A tryptophan on an exposed helix marks this site on a LuxR family transcriptional regulator from Prolixibacteraceae. Phenylalanines and isoleucines lie beside it, with a loop on one side and a run of arginines and lysines on the other.

Target sequence: MCKIAILEQFNLFGSGIKSILEDANQLDVVIQADSIDKLIAGKGMEKPDVVIFDIIHDDNSGMKVLKQISRSFSGVPVLLIVSNNYADCFEEYIRLGVKGFVFQNSSGKELVKAIKKLKEGEEYFASKVWDIFRSTIRARKASRINKQSNKLTEREVTVLKLFTKGMSYKEIGVNLNISPRTVETHKRNILAKLKIRTTADMIKYAYRNNILA

Starting minibinder, 68 residues in three helices: MSAEEMNDRIEDLDPVFRRLSFKHGDQGKGFTRAMRLAFRLVDAVEDADVDFFMDTAAELEDVLERMQ

Structure prediction before any mutation:
């Protein structure tokens, strides 16, 4: 007998999930909750073998609830039921130890299969999740390219170091054999890349990050 | 090995991920490991850590082969 806890915000949908699972023999819904507080309150009566969480894509509240489930039901595998629009959260779900993924449009047969796999200590990820994974990899690569374009260049680091010595635009220009206007351009680019507004803050950044001449 | 060569190697894994997306009944234990290793590969390109990249790629390829 596999004991199941369900967290589903919408009671009609939650009753539908419960009905599907109880028709499948050897599955018993021991907790049905429409909030995290009610789910946790039910924990002490019967320990579930699997927690089903139908996550609503409000990234602040859904992720917070998942973290609470993970802490409160330590060692119990979590099966997420998700909509098709979860791709930008997928890496965090894996980091929190989610062991199964099914979609809201999955069949009851697939849901039952997923639960039984998780009970056996296996993982269950619907095959289409690999398409989401591919999208996540592409988005992560694109994000890192953008971050790299915001890094200070070697010239900008050199200019920053000379500012920490208290040198003027003119003095830096002489030191680097460039015009004071070119020095000013480097400073402007440094401020923009660091998202700061003042020379004082720029120098503070240099000390904090050990970028000193 | 250049960052371009590292990125090319990551792109070469895309057909494998696509084939896995068509398989029925995922094999369980390999999926989350493959995911974490793939994310580490992307990170390794940014860090220019060739040795870490090569070790991670070999491990990921082994995991994916067992899943196919």
């Amino acid at each position: 007998m596999c004991k199941i806890a369900i967290l589903e915000q919408f009671n009609l949908f939650g009753s539908g999930i419960k009905s599907i699972l109880e028709d499948a023999n050897q599955l018993d819904v021991v907790i049905q909750a429409d909030s995290i507080d009610k789910l946790i309150a039910g924990k002490g009566m019967e320990k579930p073998d699997v927690v089903i969480f139908d996550i609503i894509h409000d990234d602040n509240s859904g992720m917070k609830v998942l973290k609470q489930i993970s802490r409160s039901f330590s060692g119990v595998p979590v099966l997420l039921i998700v909509s098709n629009n979860y791709a930008d959260c997928f890496e965090e779900y894996i980091r929190l130890g989610v062991k199964g993924f099914v979609f809201q449009n999955s069949s009851g047969k697939e849901l039952v299969k997923a639960i039984k796999k998780l009970k056996e200590g296996e993982e269950y990820f619907a095959s289409k999740v690999w398409d989401i994974f591919r999208s996540t990899i592409r988005a992560r690569k694109a994000s890192r390219i953008n971050k790299q374009s915001n890094k200070l260049t070697e010239r900008e680091v050199t200019v920053l170091k000379l500012f920490t010595k208290g040198m003027s635009y003119k003095e830096i220009g002489v030191n680097l054999n460039i015009s004071p206007r070119t020095v000013e351009t480097h400073k402007r680019n440094i401020l923009a890349k660091l998202k700061i507004r003042t020379t004082a803050d720029m120098i503070k950044y240099a000390y904090r990050n050990n970028i000193l001449a | 090995m250049s960052a371009e060569e590292m990125n090319d190697r990551i792109e070469d894994l895309d057909p494998v991920f696509r084939r896995l997306s068509f398989k029925h009944g995922d094999q369980g234990k390999g999926f989350t490991r493959a995911m974490r290793l793939a994310f580490r590969l992307v990170d390794a390109v940014e860090d220019a850590d060739v040795d870490f990249f090569m070790d991670t790629a070999a491990e990921l390829e082994d995991v994916l082969e067992r899943m196919q």

All structures and outcomes here were computed, and none was measured in an experiment. In what follows, residues numbered 90 and above belong to the target, including that tryptophan, W130, and lower numbers belong to the binder. Each candidate was built on and compared with the baseline, meaning the best design so far.

E46Y, on binder helix 2, ranked lower than the starting design. The glutamate had rested against target R144, and the tyrosine variant could not be placed reliably on the target. An acid probably suits this basic stretch better than a bulky neutral ring.

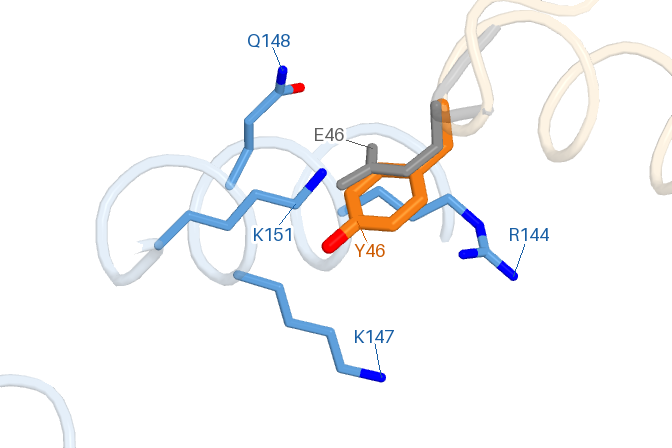
E46Y is overlaid on the earlier pose near target R144, K147 and Q148, with the old side chain gray, the new one orange and target residues blue. Dashes in these pictures mark polar contacts in a single prediction; the text counts only contacts that most of the models share.

Combining G30L in the binder's loop with F39L on helix 2 lowered the ranking. G30 had only grazed target E123, whereas F39 had lain across E91, F133, T136, I137 and R140. No dependable pose emerged. Leucine may cover that broad patch poorly, or the loop may need glycine's flexibility, and the pair could not separate these explanations.

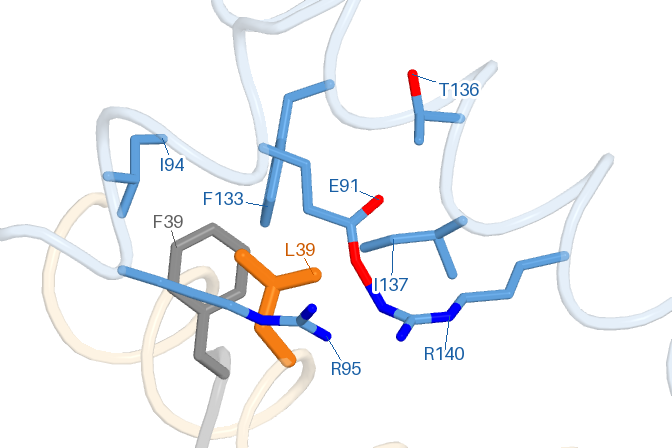
F39L is shown among target E91, I94, F133, T136 and I137.

The candidate carrying L20V/F31Y ranked below the baseline. L20 on helix 1 had leaned on target W130, and F31 on helix 2 had sat among F90, F125, V129 and W130. The variant's placement was uncertain. Valine has less reach and tyrosine brings a hydroxyl into greasy surroundings, so either could have been responsible.

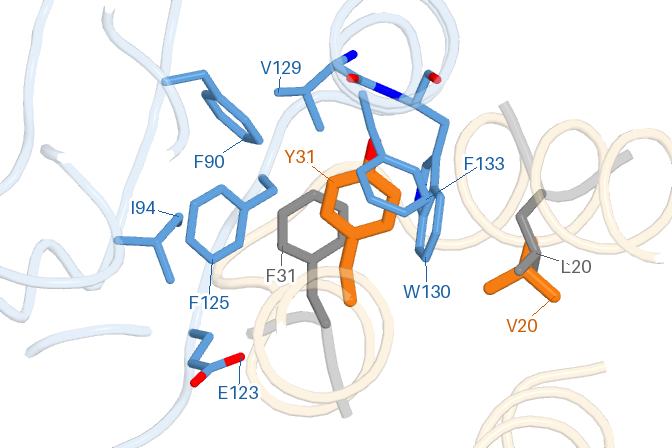
L20V and F31Y are laid onto the earlier pose beside target F90, F125, V129 and W130.

With E11F on helix 1, the design ranked lower. E11 had formed a salt bridge with target K141, which phenylalanine cannot do. The model gave no trustworthy arrangement for the variant, but losing that charge pair is a plausible cause.

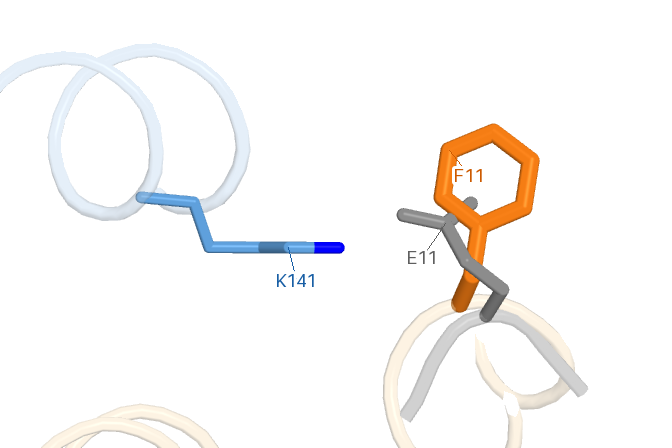
E11F is superimposed on the earlier pose next to target K141.

D14W/F31Y also came out lower. It removed the helix 1 acid that had paired with target R134 and again put a hydroxyl on the ring facing F90, F125 and W130. The new contacts could not be established. F31Y had now appeared in two lower-ranked pairs, though never alone, so its own effect stayed unclear.

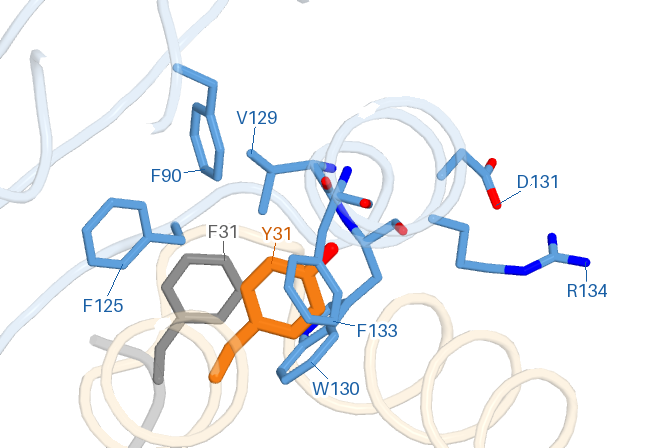
F31Y is overlaid on the earlier pose with target F90, F125, W130 and R134.

A lower rank followed from F17L/L64Y, on helices 1 and 3. F17 had nestled against target W130, F133 and R134, while L64 had scarcely reached W130. The variant had no well-defined pose. Losing the central aromatic ring seems the likelier cause, although a larger residue at 64 could also have disturbed the binder's own packing.

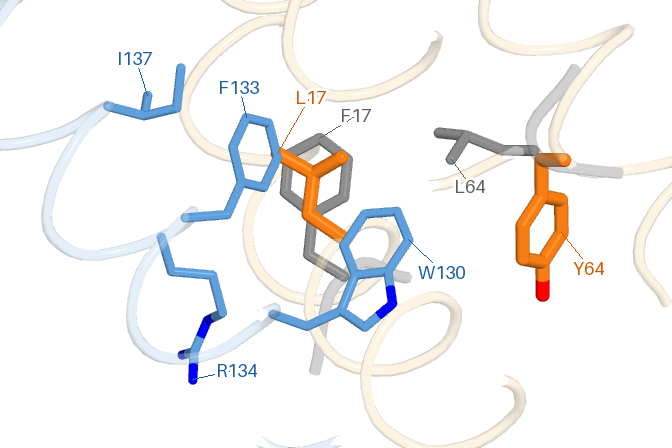
F17L and L64Y are placed on the earlier pose around target W130, F133 and R134.

R18Y/D43Y ranked lower as well. R18 on helix 1 had pressed against target R134, positive against positive, and D43 on helix 2 had made salt bridges with R140 and R144. No convincing complex was predicted. Any relief from removing the like-charge contact may have been outweighed by losing the acid.

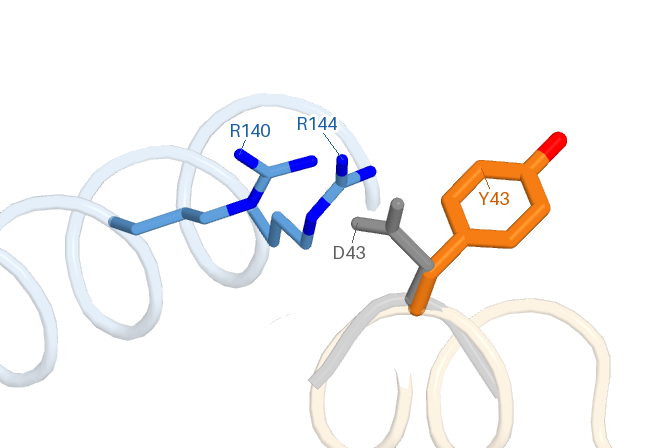
D43Y is overlaid on the earlier pose alongside target R140 and R144.

The loop edit G28D moved the design down the ranking. G28 had only brushed target E123, and the variant's position was unresolved, so the contacts explain little. Aspartate might repel E123, or restrict a turn that glycine makes easily.

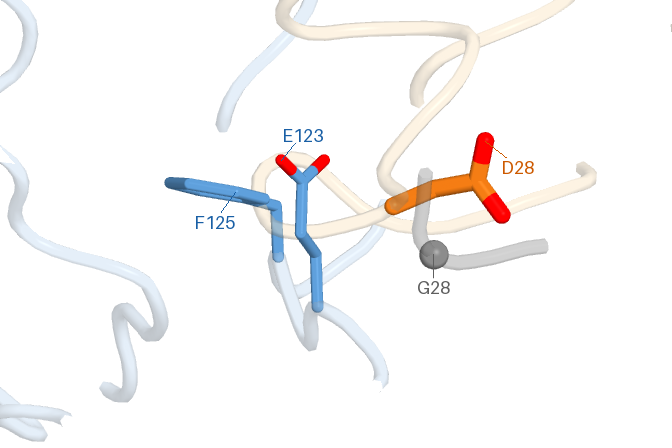
G28D is laid onto the earlier pose near target E123 and F125.

S21F, on helix 1, ranked far higher and became the baseline. Serine had touched target W130 and hydrogen bonded to D131. Phenylalanine gave up that bond but reached F125, V129, W130 and F133, while its backbone hydrogen bonded to S127. Filling this aromatic hollow with a large nonpolar ring probably drove the gain.

Its neighbors shifted too. Binder D14 and R18 came against W130, F22 met S127, and R18 moved clear of the like charge on R134, while F31 let go of V129 and W130.

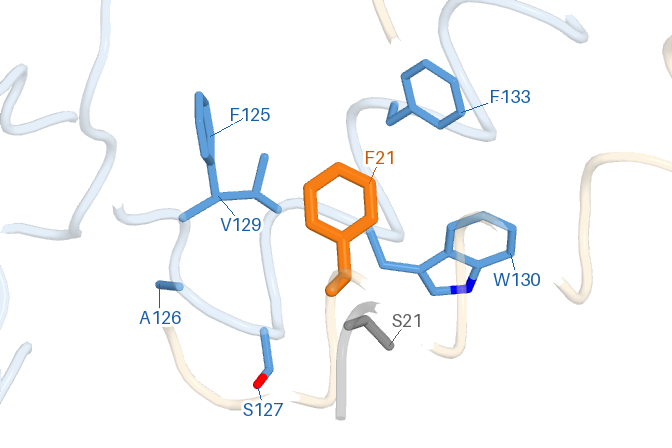
S21F is shown with the old binder laid onto the new pose, among target F125, V129, W130 and F133.

On the baseline carrying S21F, F17V ranked far lower. The phenylalanine had contacted target W130 and F133, and with valine the binder could not be located with any certainty. A short, branched side chain probably cannot span those rings, and it favors a helix less. The earlier pair containing F17L was consistent with a need for the aromatic ring.

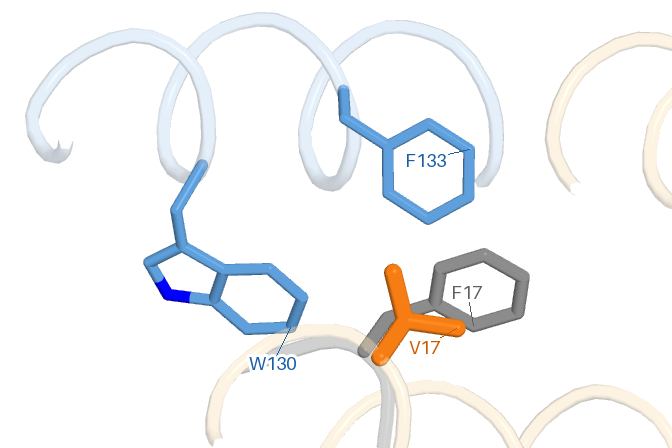
F17V is superimposed on the earlier pose facing target W130 and F133.

F21R sent the ranking far lower. It replaced the ring lodged among target F125, V129, W130 and F133 with a flexible, charged side chain, and no reliable pose remained. With both serine and arginine well below phenylalanine, the position appeared to need nonpolar bulk, and size alone was not enough.

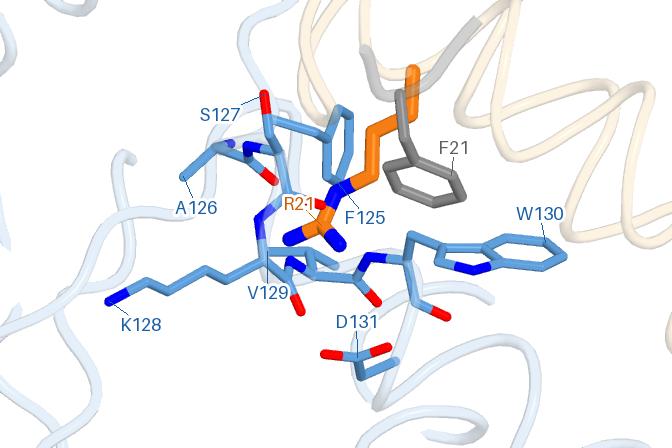
F21R is overlaid on the earlier pose near target F125, K128, V129 and W130.

The R18W candidate ranked far below the baseline. R18 had lain against target W130, an arrangement that can suit arginine's long chain and flat charged tip. The variant's contacts were too uncertain to read. A rigid indole may simply not fit there, even with an aromatic partner nearby.

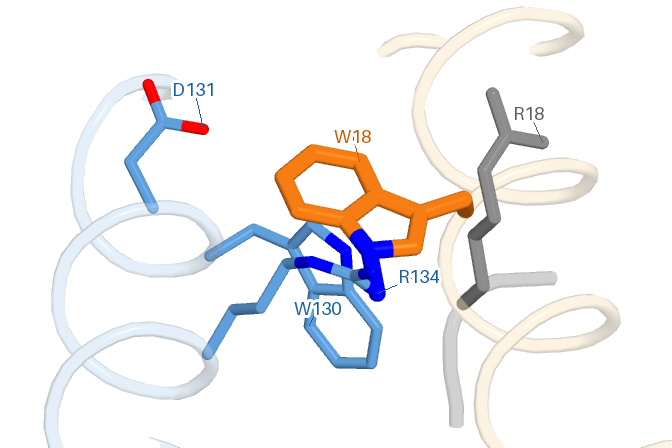
R18W is shown with target W130, D131 and R134.

E11H ranked lower. In this baseline E11 had bridged to both target R138 and K141, whereas histidine hardly reached K141. Elsewhere, binder F21 lost contact with F133, and the hydrogen bonds from H24 to K113 and from Q27 to F125 disappeared. Together with E11F, this suggested that negative charge was what mattered at position 11.

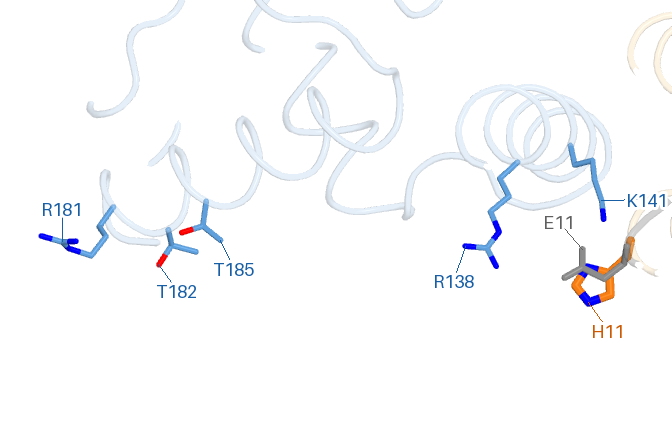
E11H is shown with target residues including R138 and K141.

With F39V, the design ranked far lower. F39 had covered target F90, E91, I94, F133, T136 and I137, and the valine variant yielded no credible placement. Valine is probably too small to span that surface. This edit came alone, so it also made F39L a more plausible contributor to the earlier drop with G30L.

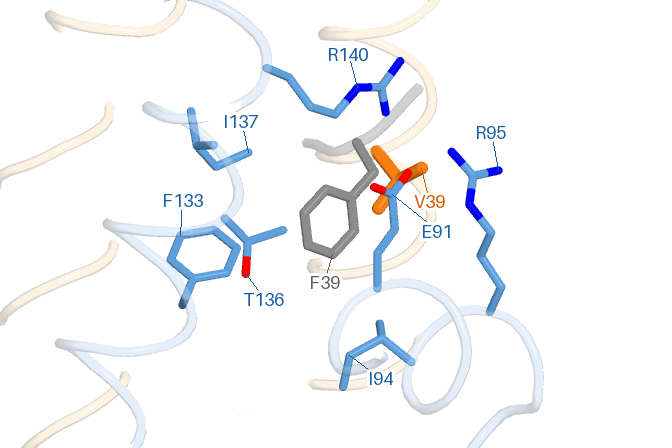
F39V is placed on the earlier pose among target E91, I94, F133, T136 and I137.

N7D, near the start of helix 1, ranked higher and joined S21F in the baseline. Asparagine had rested against target K141. Aspartate kept that contact and added a salt bridge to R144, which binder V45 now also touched. The two side chains are nearly the same shape, so the benefit most likely came from placing a negative charge beside the basic stretch.

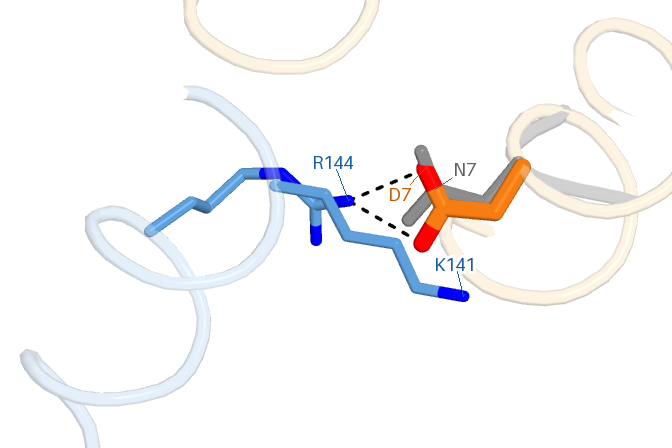
N7D is shown beside target K141 and R144, with the old binder laid onto the new pose.

R36Q on helix 2 left the rank about level and was not kept. Arginine had lain against target I94 and R95, while glutamine stayed on I94 and hydrogen bonded to its backbone. Around the binder's loop, links to K113 and K117 gave way to contacts with E122 and Y124, and a bond to the F125 backbone passed from Q27 to G25. These exchanges may have roughly canceled.

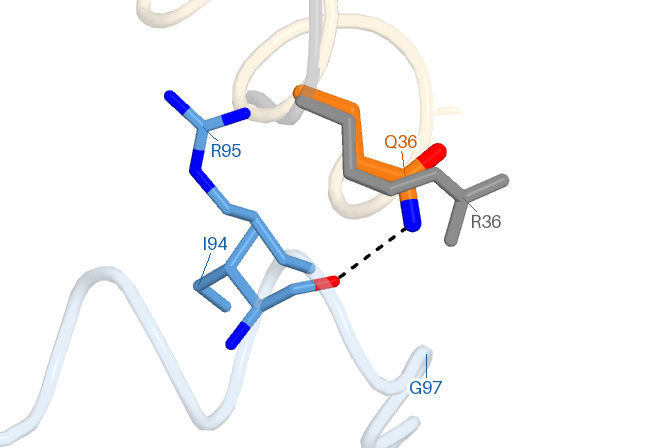
R36Q is shown next to target I94, R95 and G97.

D26G/F31I ranked higher, and both edits were carried forward. In the loop, D26 had formed a salt bridge with target K117, whereas glycine made a backbone-to-backbone hydrogen bond with F125. I31 preserved the phenylalanine's contact with F125 and its backbone bond to E123. Binder Q27 gained contact with Y124 and T32 a hydrogen bond to E123, while D14 left W130 and F21 left V129 and F133. Glycine's flexibility and a smaller residue at 31 may have let the two loops settle together, but neither edit was tested alone.

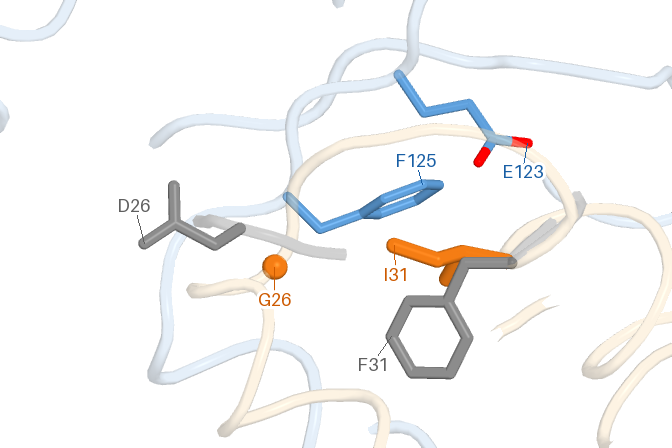
D26G and F31I are shown by target E123 and F125, with the old binder laid onto the new pose.

The best design overall carried N7D/S21F/D26G/F31I. It ranked far higher than the start, and its interface was predicted with confidence.

Its sequence: MSAEEMDDRIEDLDPVFRRLFFKHGGQGKGITRAMRLAFRLVDAVEDADVDFFMDTAAELEDVLERMQ

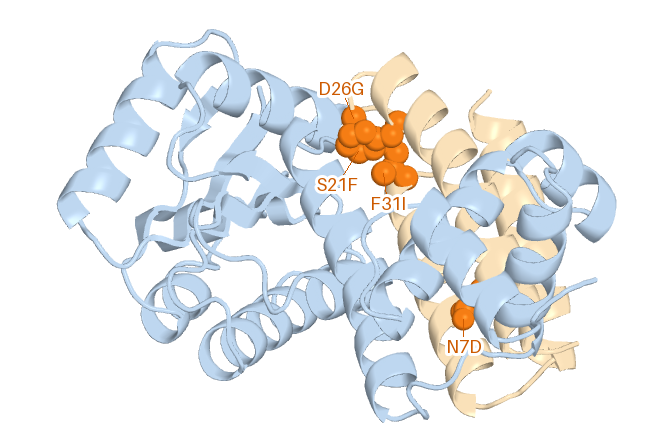
The whole final complex is shown with the target pale blue, the binder pale orange and side chains that differ from the start as orange spheres.

For this target, the predictions favored a nonpolar center built on three binder phenylalanines: F17 against W130 and F133, F21 against F125 and W130, and F39 across the patch formed by F90, I94, F133 and I137. Single edits at each of these positions had large effects. M35, A38 and V42 filled in around them but were never varied. At the rim, R18 lay against W130 and was strongly preferred to tryptophan, although it sat near the like charge of R134 in the final model.

Toward the target's basic stretch, the predictions favored acids. In the final model D7 paired with R144, E11 with R138, D43 with R95 and R140, and E46 with R140. Single edits supported positions 7, 11 and 46, while D43 was changed only in a pair. On the other side, they favored a glycine-rich loop whose backbone could hydrogen bond to target E123 and F125, followed by a nonpolar residue at 31, where isoleucine served in combination with G26. Position 36 accepted either arginine or glutamine.

The changes to avoid, by these predictions, were shrinking the rings at 17 or 39, putting a small polar or positively charged residue at 21, adding an acid at 28 beside target E123, and swapping the charged rim residues for aromatics. An added ring ranked higher only at position 21, where the target offered a nonpolar hollow to receive it.